# Mutating a minibinder against a SnoaL-like protein

The target is a SnoaL-like domain-containing protein from Erythrobacteraceae.

Target sequence: MFRSHRGSPVSEALAFVAACNSRDAHALERLLAPQFTFTDSRGGVIEGVPAMLEALRAVRAVAPDLRVEIERHSSRGDTALLSGRSLTENADLACDTQWRAVVRDGKLVEWQAYGAPSEGSLVGLLSALVDAR

Starting minibinder: SDAEEELERLFERLLEIRERFMESAENGSIDDLDRVFYEFMELWWEVEDFAEENPGTDSDDDEDFREDMEAALSEFEEVFKQMFEAIEELRRSQ

Folding the sequences together gives this model.
């Protein structure tokens, strides 16, 4: 097999977190599969790379200080499991502590957040801003 | 052994989580399934810690334990797949 551990599900998931934290759209374009889905902890879904890039831009209006810090990670097969914290002054959005990422052919195809019960939906807030534009 | 007793306790917790998953899935509650999955991931980290603390050796006795550990980890993975598929199916039906 020509691929090294550098292409592992964990490596790709951590790169995704870094790209989101830095709002780096070019990094996301390199990381994401065309069929990529982002699902927040309330079940809101962003489908596809164009929608995800638009959502990334909209984060500035909703929670410009939003970032994810990963504390632990593990992989099984194509899946990375991660735990950590989501951080922002917007307390309705600072609830996620665990994530599941699926990587296929070196591209991220799924990202799912999990957290304690909260009233906020990141995707819901971002979708409202995108629609208003 | 202490390690075997701890593995048994972790597995019993997995079975309890799977039971709660089945009840939540029968009720059709995505919120409840997500909560059970959250708890499953906390157990997953404990299992990973356990595996790091109890690596096998090349001895025949350690081979039996290693086989039990691999079987337990495979069962954890199977439960994970079942929970994920049920959540996805319920979301598509909503």

All structures and outcomes here are computed predictions, and none has been tested by experiment.

## 1. E88D

The first candidate carries E88D, which is predicted to be tolerated, with no gain. Glu88, on the binder's third helix, only grazes the target's Arg100. Aspartate keeps the charge but has a shorter reach and makes no lasting contact, so little seems to be at stake. The starting sequence remains the working design.

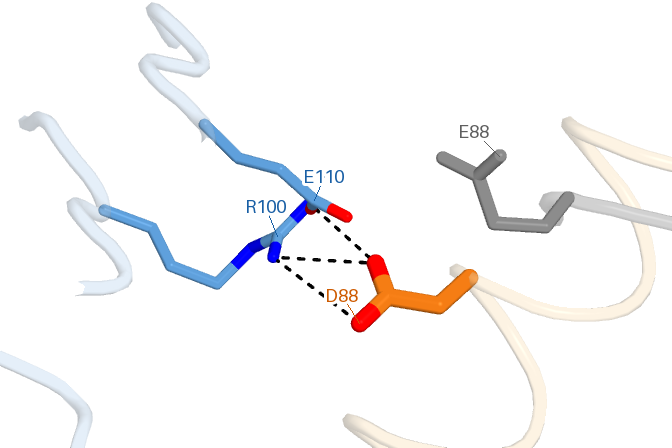
E88D near target Arg100 and Glu110, with the old side chain in gray, the new one in orange and target residues in blue. These views use one predicted model apiece and draw its polar contacts as dashes; the description keeps to bonds found in a majority of the models.

## 2. E42Y

E42Y is computed to be neutral and is not kept. On the binder's second helix, Glu42 brushes target Gln98. Tyrosine offers a broad ring, yet meets target Thr97 and Gln98 only lightly, probably burying too little surface to matter.

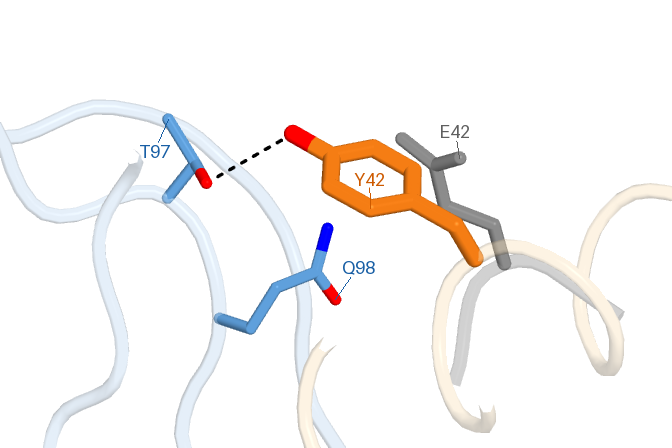
E42Y beside target Thr97 and Gln98.

## 3. F84K

With F84K, the candidate is a poorer predicted binder. Phe84 of binder helix 3 rests against target Arg100, while the lysine variant cannot be placed reliably. An aromatic ring is a good partner for arginine, and replacing it with a positive charge plausibly turns attraction into repulsion. Phe84 stays.

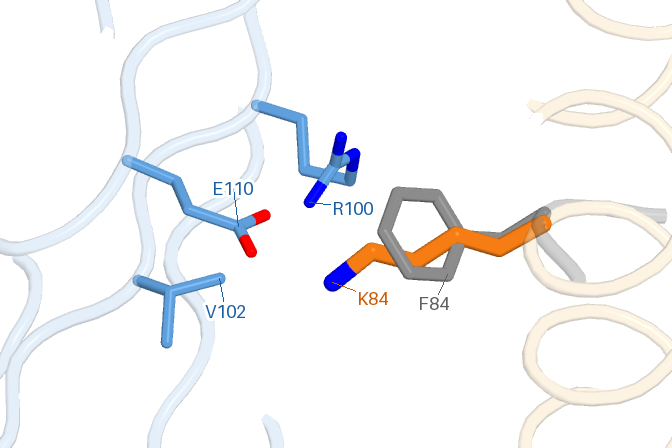
F84K laid onto the earlier pose, with target Arg100, Val102 and Glu110.

## 4. F37L

F37L performs about as well as the working design in silico. Leucine takes over the contact that Phe37, on binder helix 2, makes with target Tyr114, suggesting that a hydrophobic side chain can serve without being aromatic. Binder Trp44, Glu48 and Leu73 also pick up contacts with target Phe2, to no net benefit, and the mutation is left behind.

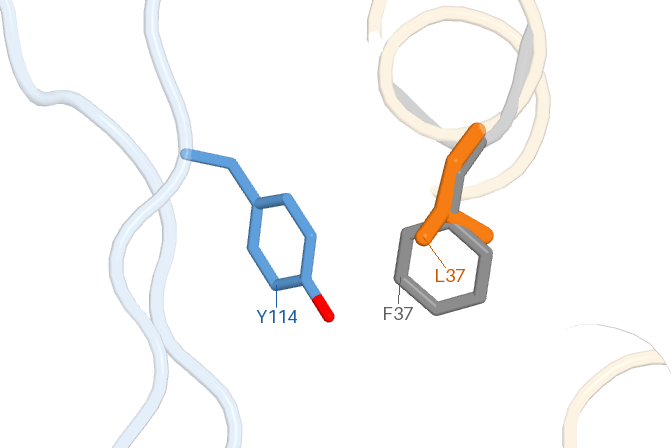
F37L against target Tyr114.

## 5. R35L

The calculation is indifferent to R35L. Neither arginine nor leucine at this site on binder helix 2 holds a consistent contact with the target, which may be why removing the charge matters so little. The working design is unchanged.

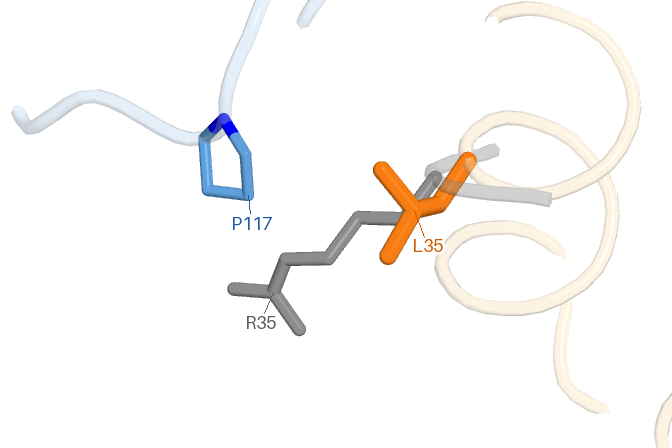
R35L shown with target Pro117.

## 6. M41T+L73A

M41T+L73A is computed to be unfavorable and is dropped. Met41 on binder helix 2 nestles among target Leu81, Gln98 and Tyr114, whereas Leu73 on helix 3 just reaches target Arg76. The double mutant has no dependable predicted placement. Short, polar threonine probably cannot fill methionine's space, though the two mutations are not tested separately.

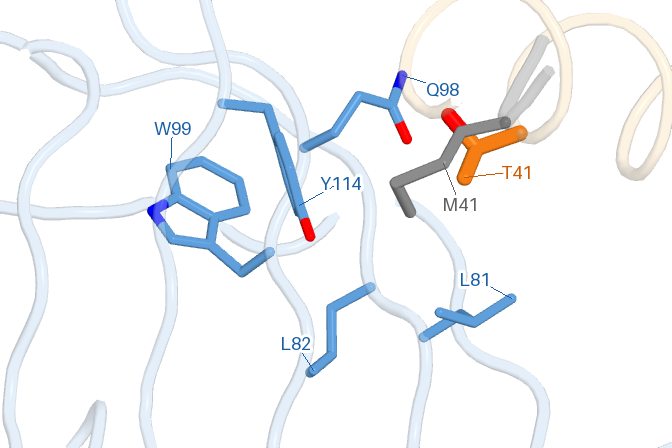
M41T among target Leu81, Leu82, Gln98, Trp99 and Tyr114.

## 7. F37M+E42A

F37M+E42A outperforms the working design in silico. Both sites lie on binder helix 2. Flexible Met37 keeps the contact with target Tyr114, and Ala42 skims target Gln98 as glutamate did. The contacts therefore do not explain the gain. Alanine's preference for helices might contribute, but neither mutation can be credited alone. Both enter the working design.

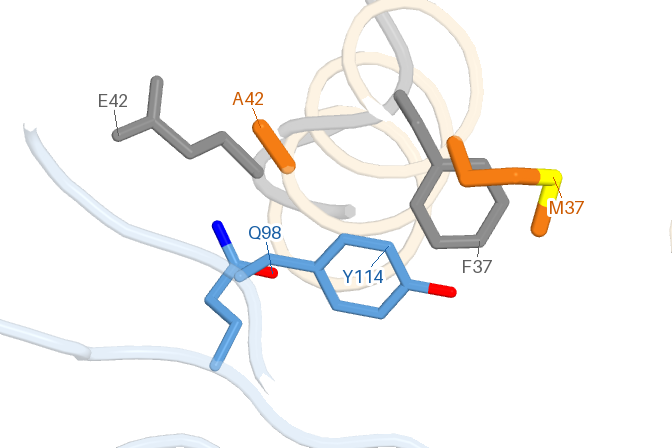
F37M+E42A with target Gln98 and Tyr114.

## 8. D49E

D49E is disfavored by the calculation. Asp49 on binder helix 2 forms a salt bridge with target Arg72, which dwindles to a glancing contact with glutamate. The charge is the same, so the extra methylene likely puts the carboxylate out of position. Even a conservative mutation can upset the geometry of an ion pair, and Asp49 is retained.

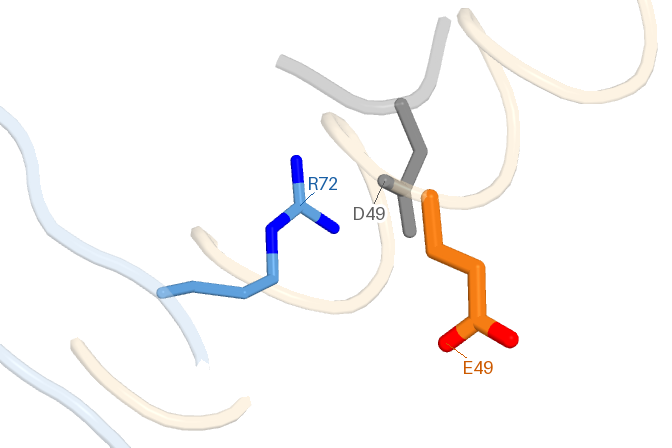
D49E next to target Arg72.

## 9. M41S+W44D

M41S+W44D is predicted to be severely damaging. On binder helix 2, Met41 contacts target Leu81, Gln98 and Tyr114, and Trp44 lies against target Arg76 and Leu81 while hydrogen bonding to Ser74. With small polar residues at both sites, no convincing arrangement of the complex emerges. Lost hydrophobic packing is a likely cause, as in candidate 6, although each site's share is unknown. Neither mutation is kept.

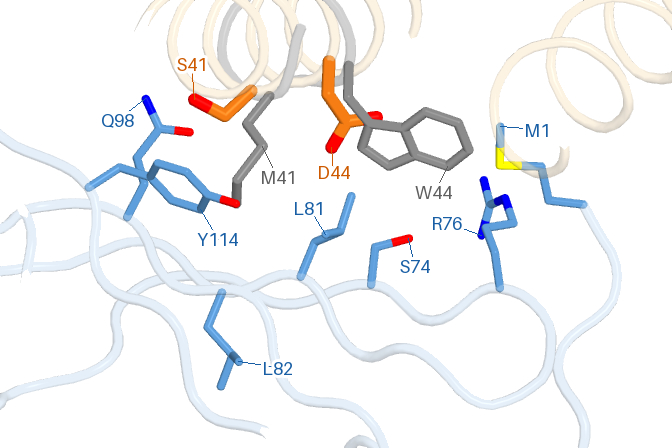
M41S+W44D laid onto the earlier pose, with target residues including Ser74, Arg76, Leu81, Gln98 and Tyr114.

## 10. E77K

The charge reversal E77K gives a much poorer predicted binder. Glu77 on binder helix 3 leans on target Arg76 and forms a salt bridge with it. Lysine would put two positive charges together, a plausible explanation, though the variant's placement is too uncertain to show this. Glu77 remains.

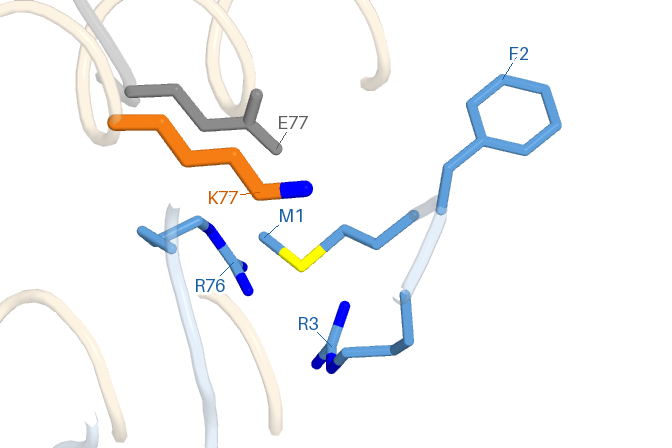
E77K laid onto the earlier pose, with target Met1, Phe2, Arg3 and Arg76.

## 11. E48S+E88H

The candidate with E48S+E88H underperforms in silico and is set aside. Glu48 on binder helix 2 hydrogen bonds to target Ser74 and pairs with Arg76; serine does neither and merely grazes target Arg72. On helix 3, His88 removes a like-charge encounter with target Glu110 and brushes Thr37.

Binder Tyr38 also trades target Gln98 for Ala116, and binder Trp44 loses target Arg76. The losses along helix 2 may outweigh any relief of repulsion, but the two mutations' effects cannot be separated.

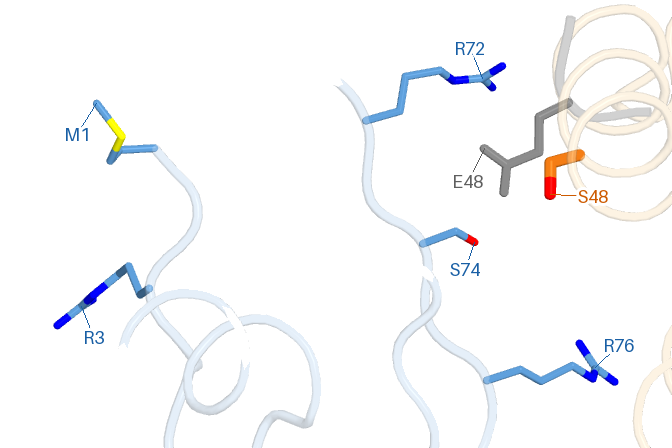
E48S with target Met1, Arg3, Arg72, Ser74 and Arg76.

## 12. F80Y

F80Y is computed to be favorable and joins the working design. Phe80 on binder helix 3 sits against target Thr79 and Leu81. With the added hydroxyl, the binder shifts, and Tyr80 lightly meets target Ser41, Gln112 and Tyr114.

Binder Ile30 now contacts target Arg42, and binder Asp34 touches target Ser41 and hydrogen bonds to the Gly115 backbone. Binder Glu88 escapes the like charge of target Glu110, while binder Arg91 loses its hydrogen bond to target Gln112. The benefit may come from this overall repositioning more than from tyrosine's own contacts.

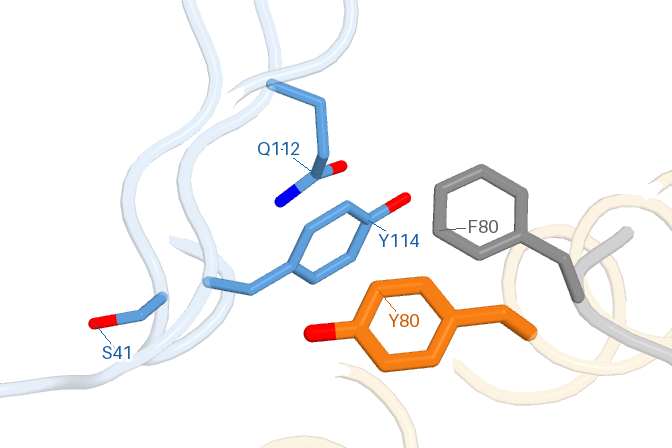
F80Y with target Ser41, Gln112 and Tyr114, the old binder laid onto the new pose.

## 13. E48F

E48F is strongly disfavored by the calculation. In the current pose, binder Glu48 forms a salt bridge with target Arg72 and a hydrogen bond with Ser74. Phenylalanine's side chain can make neither, and the variant has no trustworthy placement. In these surroundings the ring apparently fails to make up for the lost polar contacts, so the working design keeps Glu48.

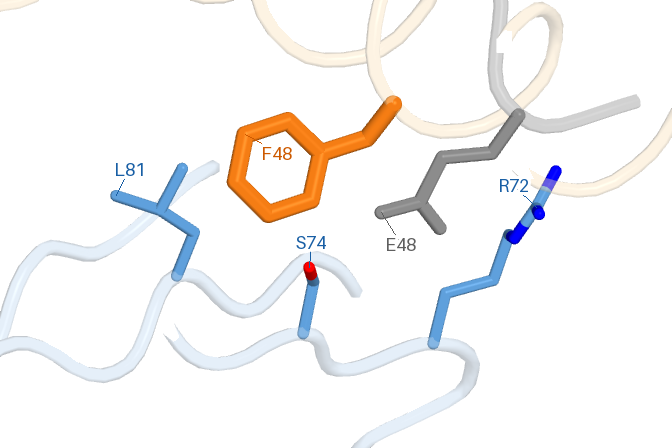
E48F laid onto the earlier pose, with target Arg72, Ser74 and Leu81.

## 14. W45L

W45L is predicted to be advantageous. Trp45 on binder helix 2 covers the target's strands at Arg72 to Ser74 and Leu81 to Ser83, and hydrogen bonds to Gln98. Leucine covers the same stretches without that bond, and the pose shifts again.

Binder Asp34 exchanges its packing against target Ser41 and Tyr114 for a salt bridge with Arg42, which binder Ile30 no longer contacts. Binder Arg35 reaches target Pro117, and binder Met41 reaches target Arg100. The smaller hydrophobic side chain may let the helix settle more comfortably. W45L is carried forward.

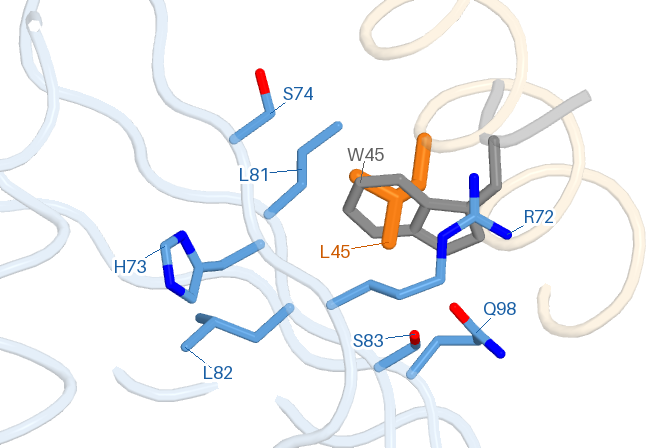
W45L with target Arg72 to Ser74, Leu81 to Ser83, and Gln98.

## 15. R35Y

R35Y makes no appreciable difference in silico and is not adopted. Binder Arg35 now lies against target Pro117, and tyrosine does the same. Either arginine's long hydrocarbon stem or an aromatic ring seems adequate beside this loop proline.

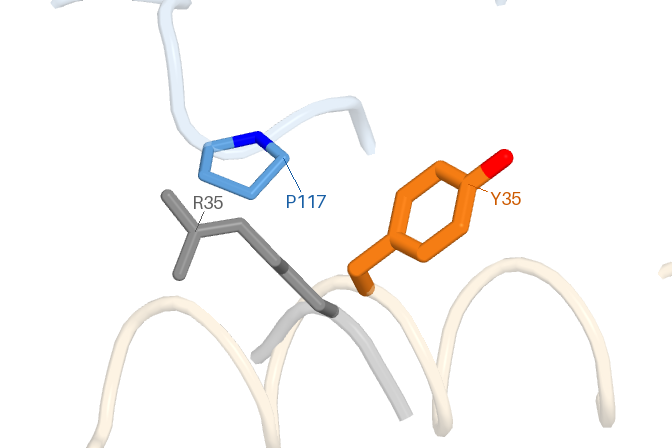
R35Y beside target Pro117.

## 16. Y38N

Y38N is computed to be highly unfavorable. Tyr38 on binder helix 2 spreads across target Asp96, Thr97, Gln98, Gly115 and Ala116. Asparagine contacts only target Tyr114 and Gly115, hydrogen bonding to the latter's backbone.

Although binder Glu48 gains contact with target Ser74, binder Asp34, Ala42 and Tyr80 lose their respective links to target Arg42, Gln98 and Gln112. A new hydrogen bond appears to be poor compensation for the ring's broad coverage. Tyr38 stays.

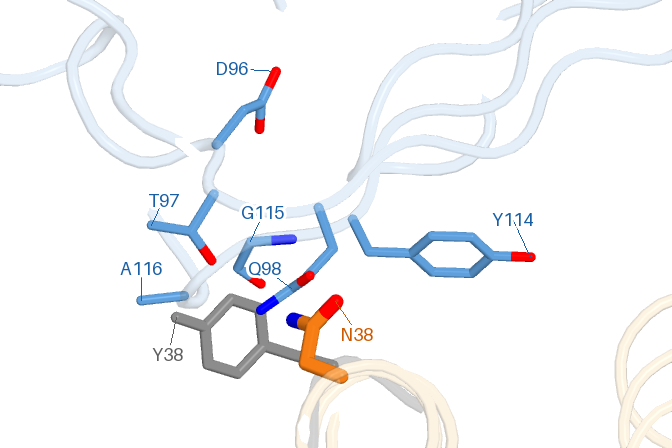
Y38N with target Asp96 to Gln98 and Tyr114 to Ala116.

## 17. E48R

With E48R, the candidate underperforms by a wide margin in silico. Binder Glu48 now rests on target Arg76 and forms a salt bridge with it. The arginine variant cannot be positioned with any certainty, plausibly because it presents a positive charge to that same arginine. It is discarded.

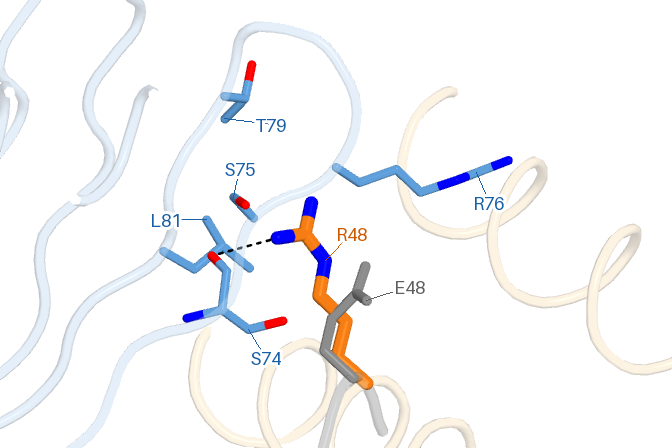
E48R with target Ser74, Ser75, Arg76, Thr79 and Leu81.

## 18. E48F

E48F, made this time in the design containing Leu45, yields a far better predicted binder and becomes part of the working design. The salt bridge to target Arg76 is gone, but binder Phe48 lies across target Ser74, Ser75, Arg76, Thr79 and Leu81. Binder Asp49 also gains a hydrogen bond to target Ser74.

This sequence differs from candidate 13 only by W45L. Binder positions 45 and 48 are about a helical turn apart, so the smaller leucine, or the shift that accompanies it, probably makes room for the ring. A rejected mutation can be worth revisiting once its neighbors change.

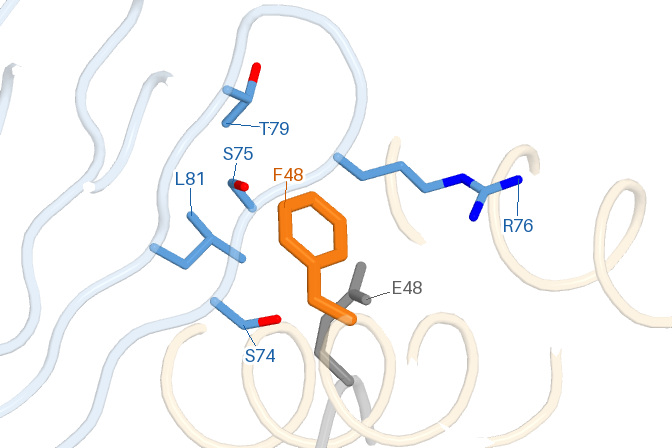
E48F with target Ser74, Ser75, Arg76, Thr79 and Leu81.

## 19. A42I+L73M

A42I+L73M is predicted to be very damaging and is rejected. Local contacts hardly change: Ile42 on binder helix 2 still skims target Gln98, and Met73 on helix 3 lies against target Arg76 as leucine did.

Elsewhere, binder Trp44 gains target Arg100, but binder Tyr38 loses its contacts with target Asp96 and Thr97 and its hydrogen bond to Gln98. Branched isoleucine, one turn from Tyr38, may disturb that ring, though a role for L73M cannot be excluded.

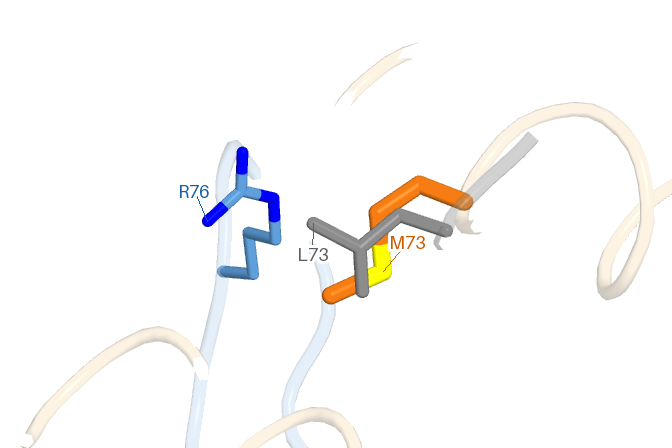
L73M beside target Arg76.

## The final design and what the target wants

The best design is candidate 18, which carries F37M+E42A+W45L+E48F+F80Y and is a far better predicted binder than the starting sequence.

Final sequence: SDAEEELERLFERLLEIRERFMESAENGSIDDLDRVMYEFMALWLEVFDFAEENPGTDSDDDEDFREDMEAALSEFEEVYKQMFEAIEELRRSQ

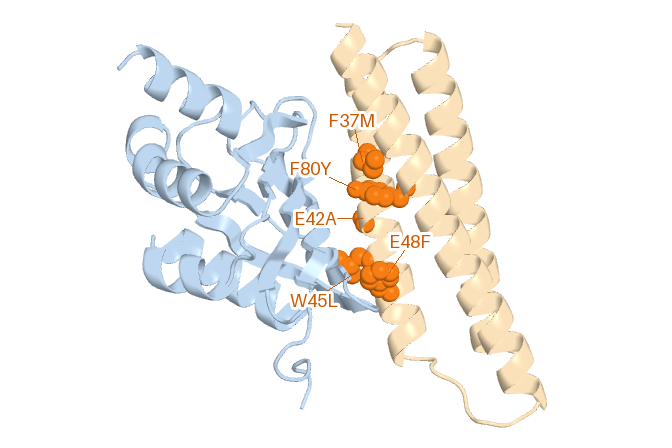
The final complex, with the target in pale blue, the binder in pale orange and side chains that differ from the start as orange spheres.

The predictions favor a largely hydrophobic face of binder helix 2 laid across the target's strands. They favor a broad ring at binder position 38, where tyrosine covers target Asp96 to Gln98. Met41, against target Gln98, Arg100 and Tyr114, and Trp44, against target Leu81, appear to need their bulk, though that evidence comes from paired mutations. Binder position 37 accepts several hydrophobic residues beside target Tyr114. Leucine is preferred to tryptophan at binder position 45, and phenylalanine at 48 is favored alongside Leu45 but not Trp45.

Around this core, the modelled interface matches target arginines with binder acids: Arg42 with Asp34, Arg72 with Asp49, and Arg76 with Glu70. From helix 3, binder Tyr80 supplies both a ring and a hydroxyl, resting on target Arg100 and Tyr114 and hydrogen bonding to Gln112 and Tyr114.

In the designs tested, the calculation disfavors positive charges at binder positions 48, 77 and 84, lengthening Asp49, combining Ile42 with Met73, and replacing the large core side chains with small polar ones.